# Reading a Helical Binder Against a HEAT Repeat Surface

## The covered surface

The surface covered by this binder was mostly helical, with two loops at its margins. It mixed positively charged side chains, chiefly arginines, with small apolar patches of alanine and proline, an exposed tryptophan, and a histidine beside a serine. A binder here had to answer charge in some places and offer plain apolar surface in others. The target was a HEAT repeat domain-containing protein from a Bacteroidota bacterium; HEAT repeats are pairs of helices that stack into a longer scaffold.

Target sequence: MDDYRKALCHQLLAENSKKNVLLIASAIARDEKKIKALVDIMKTESPPLNVRASWVFSVLARSDKEYVLRYFNDLLPLLSPGSPEGMLRNLLQPISVAAVPPPFEGIVFDTCFSFAENKVYPHAVRANAMTVLYRISLRHPPLQKELISFFEQMLMCEHAPSIKARARLLIKKLSKQERMF

Starting binder sequence: MPSRLDSPRGREALRIAFENGVRAANSRGLDPDSLEYRNEVVDHMELLVEEVADVIDVDPEELREYVDERLD

The predicted pose of the binder on its target:
Amino acid sequence: MDDYRKALCHQLLAENSKKNVLLIASAIARDEKKIKALVDIMKTESPPLNVRASWVFSVLARSDKEYVLRYFNDLLPLLSPGSPEGMLRNLLQPISVAAVPPPFEGIVFDTCFSFAENKVYPHAVRANAMTVLYRISLRHPPLQKELISFFEQMLMCEHAPSIKARARLLIKKLSKQERMF
Amino acid sequence: MPSRLDSPRGREALRIAFENGVRAANSRGLDPDSLEYRNEVVDHMELLVEEVADVIDVDPEELREYVDERLD
Repeated sequence: MDDYRKALCHQLLAENSKKNVLLIASAIARDEKKIKALVDIMKTESPPLNVRASWVFSVLARSDKEYVLRYFNDLLPLLSPGSPEGMLRNLLQPISVAAVPPPFEGIVFDTCFSFAENKVYPHAVRANAMTVLYRISLRHPPLQKELISFFEQMLMCEHAPSIKARARLLIKKLSKQERMF
Repeated sequence: MPSRLDSPRGREALRIAFENGVRAANSRGLDPDSLEYRNEVVDHMELLVEEVADVIDVDPEELREYVDERLD
């Protein structure tokens, strides 16, 4: 497996493109040893290797949400303020679609709240963090009113059309949840 | 495939989403020839796809596929 890890690093460096990411993801498919090598690169290498590896992981996770849950312990430390913006972009999208494991909901909520409220982050990072907050709140109804207030405040203070669009969408979804109870 | 996406309203909505993405990439000082610039534009179109889909009354996933095919 060390030979594969070395080859994977070379493949990741060969071309900085979506096409290359998709080719590598296809070659990994569901091979658990290859996925573990990919995850190890994400955790241990410097940019651009770790960022490109995270894009490949995102593609795999979009095909099979179970990868988010299976590797959540490895992903969580990568969701930090110091992580490369590209890595945050690549990892938050599949996390926003998958269920956050219950033991991690508190930590992930706090982390995503800090991403969502801080304008220094790219809009994709902020918007996907907002969706993660929403999805956690589905299991914790008291948080929903707080999130509506937070998103309404964002609509009043935010200038970015994409952030405002996400806030409007999530307020609409949260309002439907309130009516259901 | 229905041609709602090729309607005047659909084309205008997609154009506005693209322009918002370009504005955002430029405001971040990204190199226009970089993958990062391209990703910023694509990300903004993705983020706005649900609002655009609501305006033109199409399935957001269908619109996402349409956008993905045209940009890559």

The binder was a three-helix miniprotein of 72 residues. Its helix 2 ran through the middle of the interface, from Leu35 near the target's Asn16 and Trp55 to Glu51 near the target's Arg168. Helix 1 contributed Arg28, which paired with the target's Glu85, and helix 3 contributed Asp68, which paired with the target's Lys18.

The structures were computed, and every verdict on binding below comes from calculated interface scores, not from experiments. Whether any of these designs really binds is unknown.

## Helix 2 beside Ala165 and Arg168

The first variant carried Glu51Phe. In the starting design, Glu51 lay against the target's Ala165 and formed a salt bridge with its Arg168. Predicted affinity fell sharply, and the starting design remained the current lead. The model could not place this variant with confidence, so no new contacts could be read. A likely reason is that phenylalanine, large and uncharged, could not replace the charge pairing with Arg168.

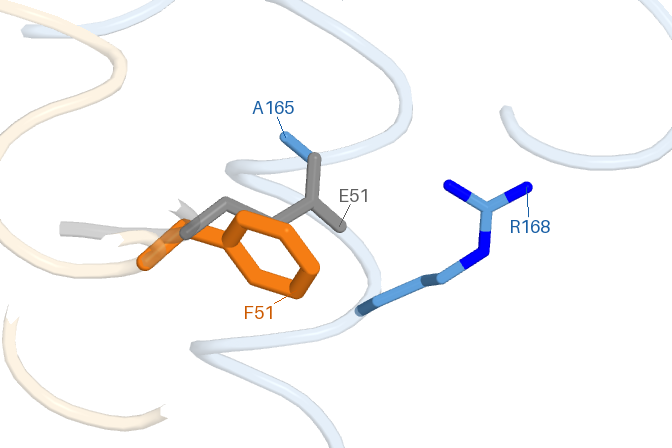
Close-up of Glu51Phe, with the old side chain in gray, the new one in orange, and the target's Ala165 and Arg168 in blue. These views use one predicted model apiece and draw its polar contacts as dashes; some don't hold up in repeat predictions, and the text doesn't count them.

## The patch around His123, Pro161 and Ser162

The next variant combined Asn20His on helix 1 with His44Asn on helix 2. Asn20 had only grazed the target's Pro161, while His44 hydrogen-bonded to the target's His123 and Ser162 and packed against His123. Predicted binding was stronger, and both substitutions were carried forward in a new current lead. His20 now rested on Pro161, and Asn44 kept both hydrogen bonds while also packing against Ser162. Leu35 lost its contact with Asn16. The fuller contact from both new residues may have helped, but the two were never tested apart.

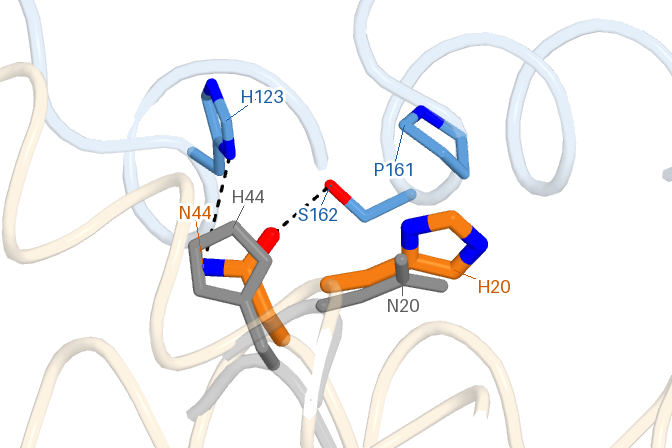
Close-up of His44Asn and Asn20His, with the target's His123, Pro161 and Ser162.

## From Glu85 across to Trp55

Arg28Lys and Leu35Ile were then made together. Arg28 formed a salt bridge with the target's Glu85 and packed on Pro122; Leu35 sat against the target's Trp55. This pair was expected to reduce affinity greatly, so the current lead stayed as it was. No reliable placement emerged from the model. Lysine keeps arginine's positive charge and isoleucine keeps leucine's apolar character, so neither property explains the drop, and the pair cannot be untangled.

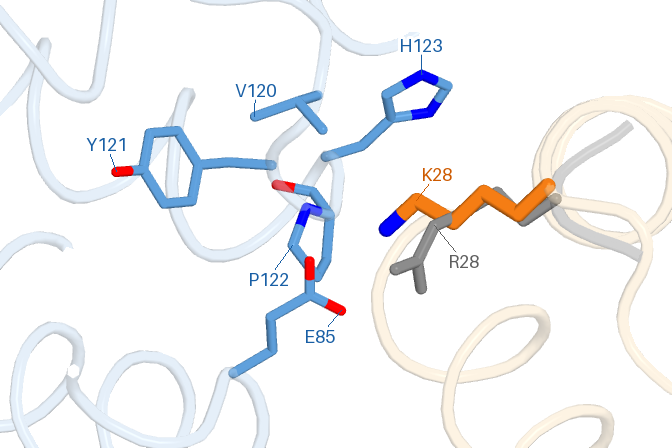
Close-up of Arg28Lys, laid onto the earlier design's pose, with the target's Glu85, Val120, Tyr121, Pro122 and His123.

The same two positions were changed again, this time with Arg28Trp and Leu35Tyr. The residues being replaced were those just described, one paired with Glu85 and the other resting on Trp55. Computed binding went down by a wide margin, and the lead was retained. Once more the predicted placement was too uncertain to read. Tryptophan has no charge to offer Glu85, which may have contributed, though the tyrosine arrived at the same time.

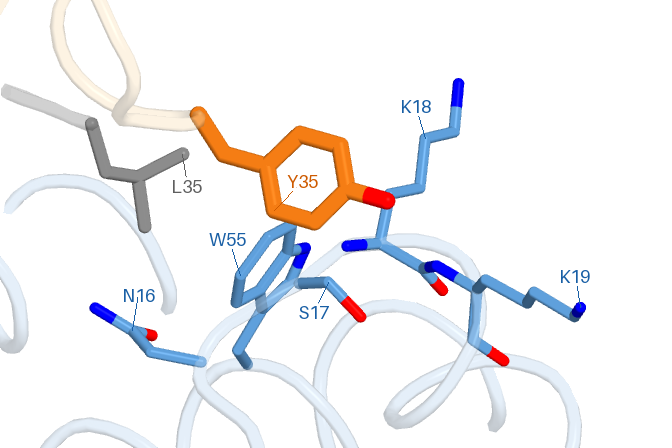
Close-up of Leu35Tyr, laid onto the earlier design's pose, with the target's Asn16, Ser17, Lys18, Lys19 and Trp55.

Another variant paired Leu35Phe with Asp43Asn. Leu35 still packed on Trp55, and Asp43 touched the target's Ala124 and Arg89, forming a salt bridge with the arginine. Predicted binding was much weaker, leaving the current lead in place. The interface could not be modelled with confidence. Asparagine is close to aspartate in size but uncharged, so losing the pairing with Arg89 is a plausible cause; the change at Leu35 may share the blame.

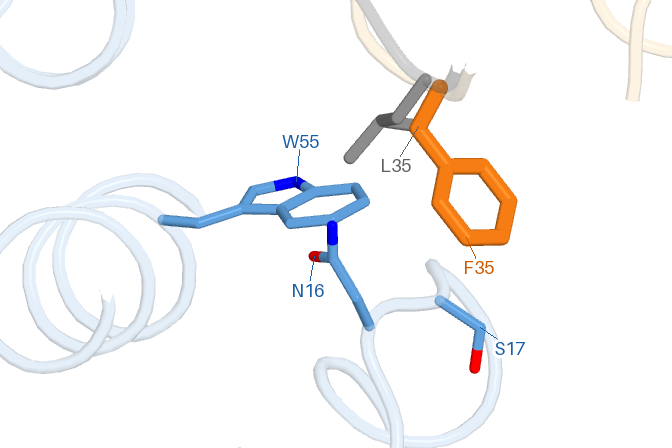
Close-up of Leu35Phe, laid onto the earlier design's pose, with the target's Asn16, Ser17 and Trp55.

## Along the middle of helix 2

Asn44Lys and Glu51Gln were tried together. Asn44 hydrogen-bonded to and packed on His123 and Ser162, and Glu51 kept its salt bridge with Arg168 and its contact with Ala165. Predicted affinity fell steeply, and neither substitution was kept. No dependable set of contacts could be read. Glutamine removes the charge that faced Arg168, which fits the result, but the lysine could equally have done harm.

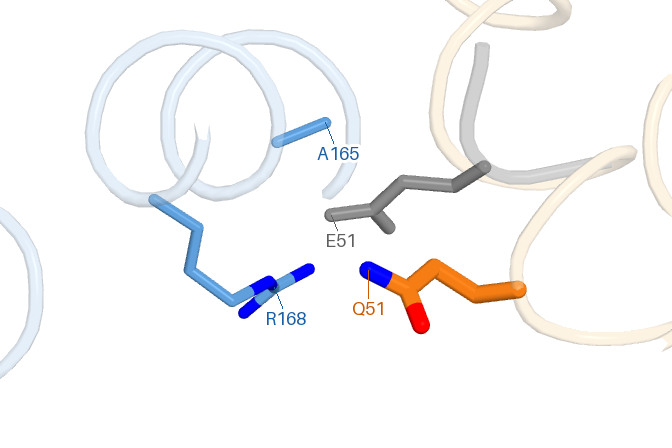
Close-up of Glu51Gln, laid onto the earlier design's pose, with the target's Ala165 and Arg168.

Next came Asn39Glu with Asn44Ser. Asn39 packed on the target's Arg89, while Asn44 held the same contacts with His123 and Ser162. The variant was expected to reduce affinity severely, and the current lead stood. The model again gave no trustworthy placement. A glutamate near Arg89 should be favorable on charge alone, so the smaller serine is one suspect, although the pair leaves this unresolved.

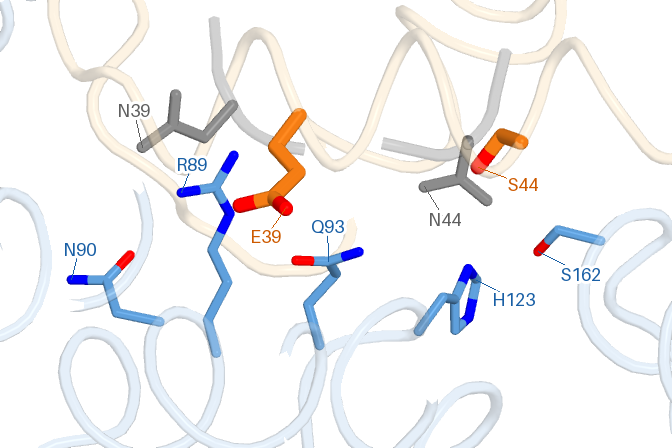
Close-up of Asn44Ser and Asn39Glu, laid onto the earlier design's pose, with the target's Arg89, Asn90, Gln93, His123 and Ser162.

Leu47Ile and Leu48Ile followed as a pair. Leu47 packed on the target's His123, Ala127 and Ser162, and its neighbor Leu48 on Pro161 and Ser162. Computed binding went up, and both isoleucines entered the current lead. Ile47 gave up His123 but reached Arg166, Ile48 kept its partners, and Arg28 gained a hydrogen bond to the backbone of the target's Val120. Leucine and isoleucine are equally apolar and alike in size, so the contacts do not clearly explain the gain, nor can it be assigned to one position.

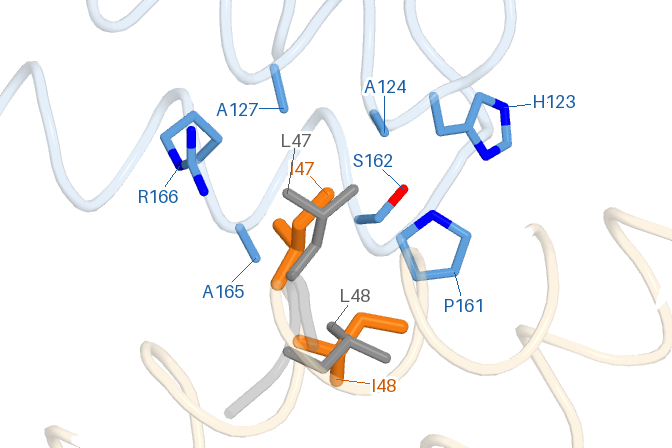
Close-up of Leu47Ile and Leu48Ile, with the target's His123, Ala124, Ala127, Pro161, Ser162, Ala165 and Arg166.

Ile47Val then tested one of these positions alone. Ile47 was packing on Ala127, Ser162 and Arg166. Predicted binding was far weaker, and Ile47 was retained. The binder shifted in the model, and Val47 had no lasting contact with the target. Valine is also apolar but smaller, which suggests that this spot needs the larger side chain.

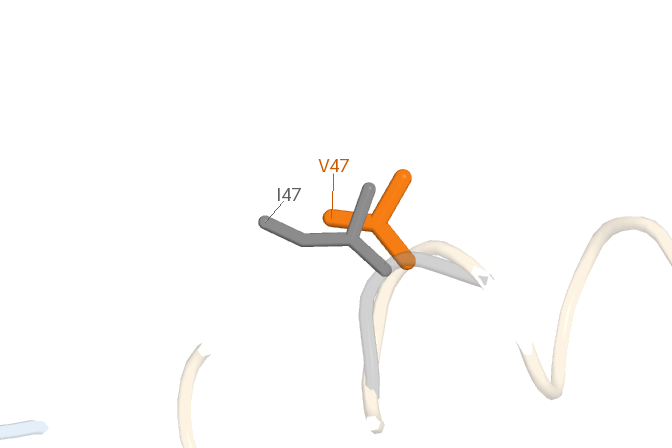
Close-up of Ile47Val, with the old binder laid onto the new pose and no target residue close enough to be drawn.

Asn39Ser returned to the residue that packed on Arg89, now with nothing else altered. Predicted affinity was essentially unchanged, and the lead kept its asparagine. Ser39 only brushed Arg89, while Leu35 regained Asn16 and Ile47 regained His123. The smaller serine probably gave up some contact that these gains offset.

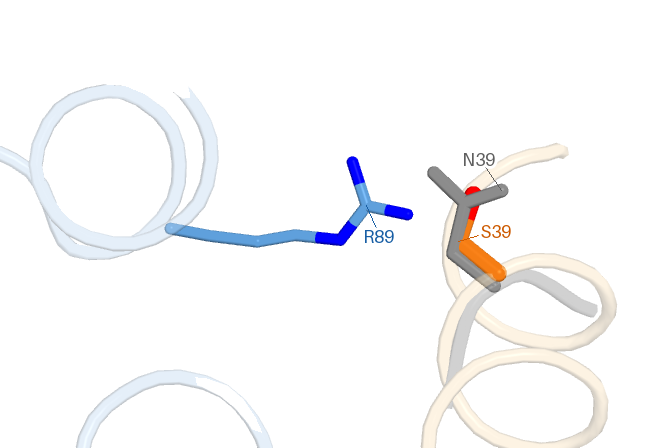
Close-up of Asn39Ser, with the target's Arg89.

## Near Arg166, and at the chain end

Glu50Gln lay further along helix 2, where Glu50 made only slight contact with the target's Arg166. Computed binding held level, and the substitution was not adopted. Gln50 formed a hydrogen bond to Arg166, but Arg28 lost its bond to the backbone of Val120. One polar contact was gained and another lost, which may be why little changed.

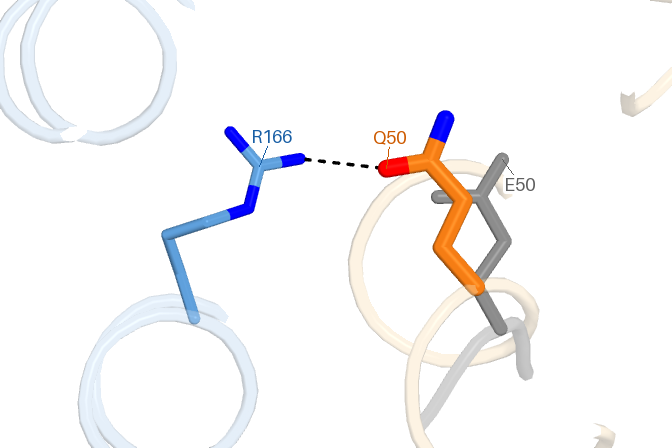
Close-up of Glu50Gln, with the target's Arg166.

Asp72Ser altered the binder's last residue, in a loop with no steady contact with the target. The variant was expected to enhance affinity, and Ser72 was carried forward in the new current lead. Ser72 did not touch the target either. Elsewhere, Leu35 packed on Asn16 and Ser17, and Glu36 hydrogen-bonded to Asn16. Those additions fit the gain, but the contacts do not show how a change at the chain end would produce them.

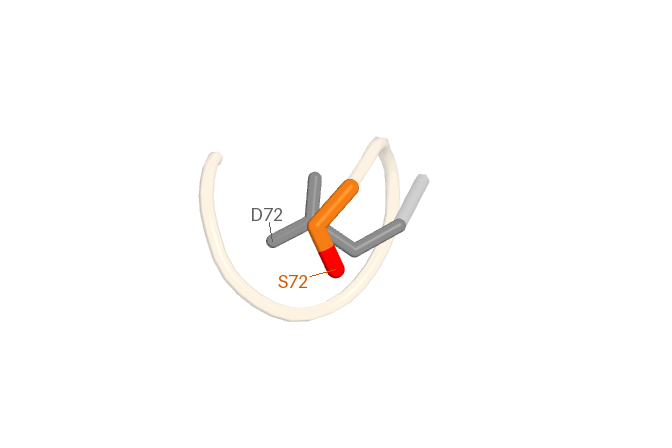
Close-up of Asp72Ser, with no target residue close enough to be drawn.

## The Asn16 loop and the Arg168 side

Leu35Val changed a side chain that now packed on Asn16, Ser17 and Trp55. Predicted binding was about as strong as before, and the lead kept leucine. Val35 still met Asn16 and Trp55 but missed Ser17. Valine is smaller yet still apolar, which probably preserved most of what mattered.

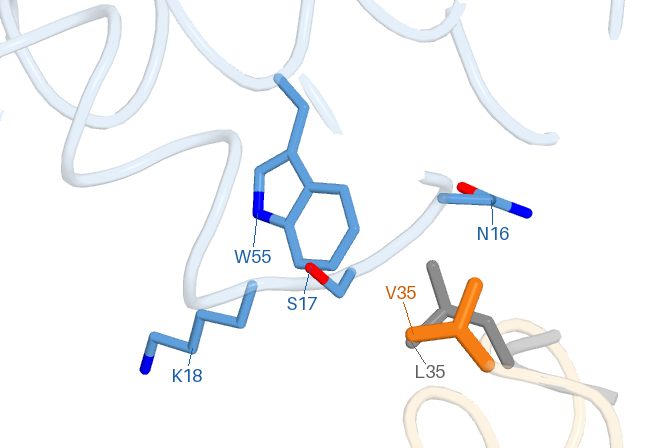
Close-up of Leu35Val, with the target's Asn16, Ser17, Lys18 and Trp55.

Glu51Leu revisited the residue that contacted Ala165 and paired with Arg168. Predicted affinity fell, and Glu51 stayed. Leu51 packed on Ala165 and Leu169, so apolar contact survived while the salt bridge disappeared. The loss of charge opposite Arg168 is the likeliest reason.

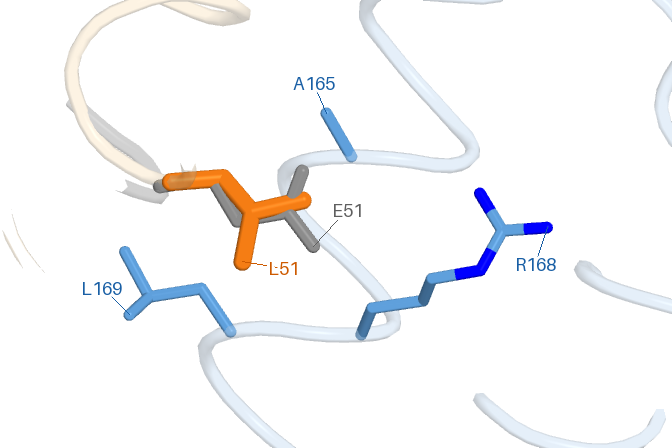
Close-up of Glu51Leu, with the target's Ala165, Arg168 and Leu169.

Ala24Gly and Glu36His were made together. Ala24, on helix 1, barely met His123, and Glu36 hydrogen-bonded to Asn16. Computed binding went down, and the current lead was unaltered. Gly24 touched His123 as lightly as before, whereas His36 had no steady contact. Leu35 also lost Ser17, and the binder's Glu61 lost a salt bridge with Lys18. Fewer polar contacts around this loop may explain the decline, but the two substitutions were not separated.

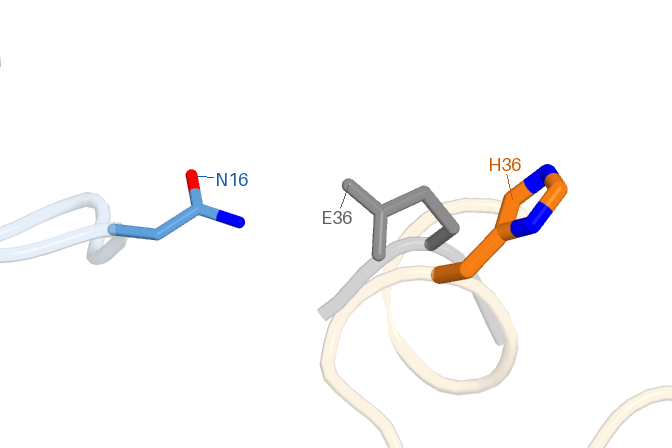
Close-up of Glu36His, with the target's Asn16.

Glu36Asp put a shorter acid at the position that hydrogen-bonded to Asn16. Predicted affinity showed no real change, and glutamate was kept. Asp36 made no steady contact, and Leu35 lost Ser17. The shorter side chain probably could not reach Asn16, yet the missing bond cost little in the prediction.

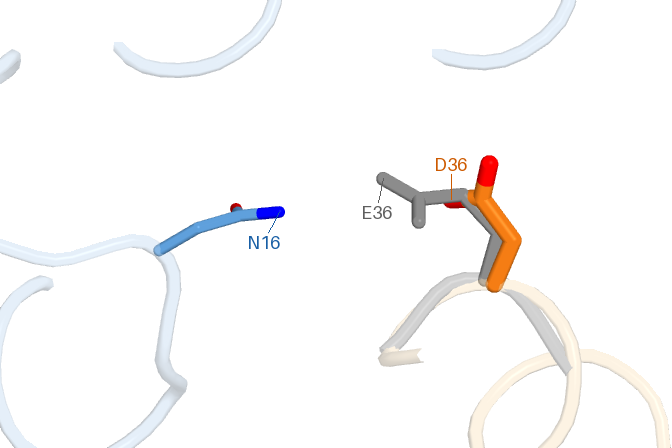
Close-up of Glu36Asp, with the target's Asn16.

## Helix 1 and the Arg166 edge

Ala13Ile lay on helix 1, where Ala13 had no steady contact with the target. Predicted binding was stronger, and Ile13 joined the current lead. The new side chain did not touch the target either. The contacts leave this gain unexplained; any benefit was presumably indirect.

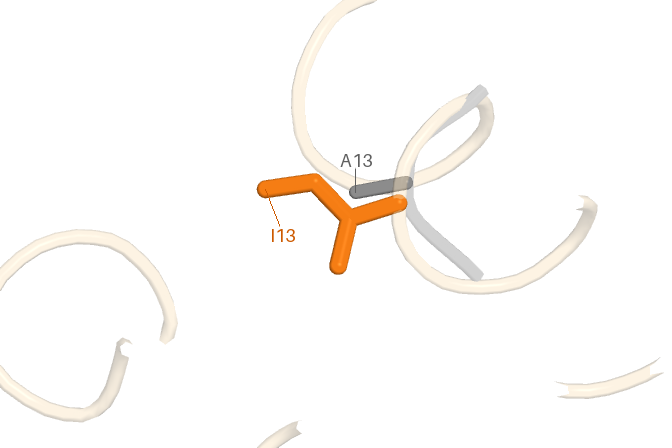
Close-up of Ala13Ile, with no target residue close enough to be drawn.

Glu50Asn returned to a residue that, in this lead, formed a salt bridge with Arg166 and packed on Leu169. Predicted affinity dropped heavily, and Glu50 was retained. Asn50 had no steady contact, while Leu35 lost Ser17, Glu36 lost Asn16 and Asn39 lost Trp55. Asparagine is both uncharged and shorter. Because the longer, uncharged glutamine had been tolerated here, lost reach seems a likelier culprit than lost charge alone.

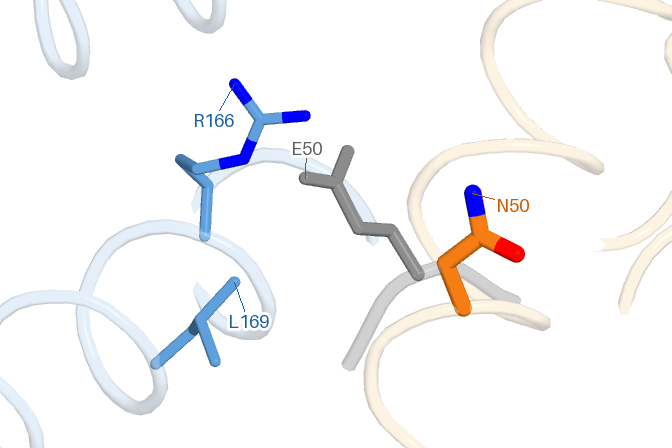
Close-up of Glu50Asn, with the target's Arg166 and Leu169.

The best design was therefore the lead containing Ala13Ile, Asn20His, His44Asn, Leu47Ile, Leu48Ile and Asp72Ser. Its predicted binding was far stronger than that of the starting design.

Final binder sequence: MPSRLDSPRGREILRIAFEHGVRAANSRGLDPDSLEYRNEVVDNMEIIVEEVADVIDVDPEELREYVDERLS

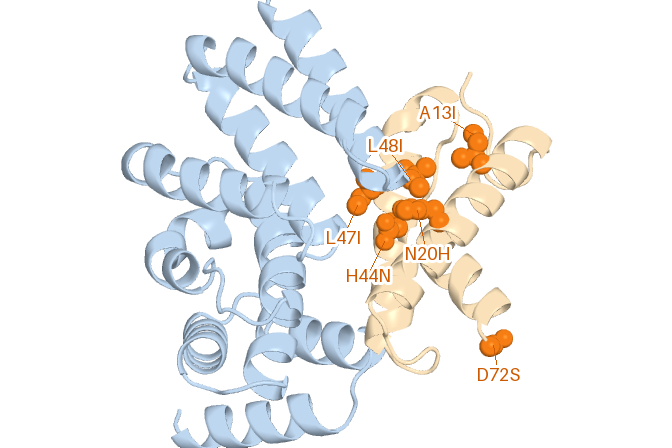
The whole final complex, with the target in pale blue, the binder in pale orange, and the side chains that differ from the start as orange spheres.

## What this target wants from a binder

The predictions favor a helix 2 that alternates acidic and apolar contacts. The clearest charge requirement is at position 51: glutamate faces the target's Arg168, and every uncharged replacement was predicted to weaken binding, although glutamine was tested only beside another change. Position 50 favors a side chain long enough to reach Arg166; glutamine was tolerated, asparagine was not. Aspartate at 43 and arginine at 28 suit Arg89 and Glu85 by charge, but both were tested only in combinations.

Position 47 favors isoleucine over the smaller valine, against Ala127, Ser162 and Arg166. Isoleucine at 48 arrived with it and has no separate proof. Position 35 favors a modest apolar side chain near Trp55: leucine and valine served about equally, while isoleucine, tyrosine and phenylalanine failed only alongside other changes. Asparagine at 44 suits His123 and Ser162, and histidine at 20 rests on Pro161, though their gain was shared.

Positions 36 and 39 look more forgiving, since aspartate and serine, respectively, made little difference there. Gains at 13 and 72 show that residues away from the interface can matter in the predictions, without showing why. Above all, the predictions advise against removing the acid that faces Arg168, shortening the side chain near Arg166, or trimming the apolar contact at position 47.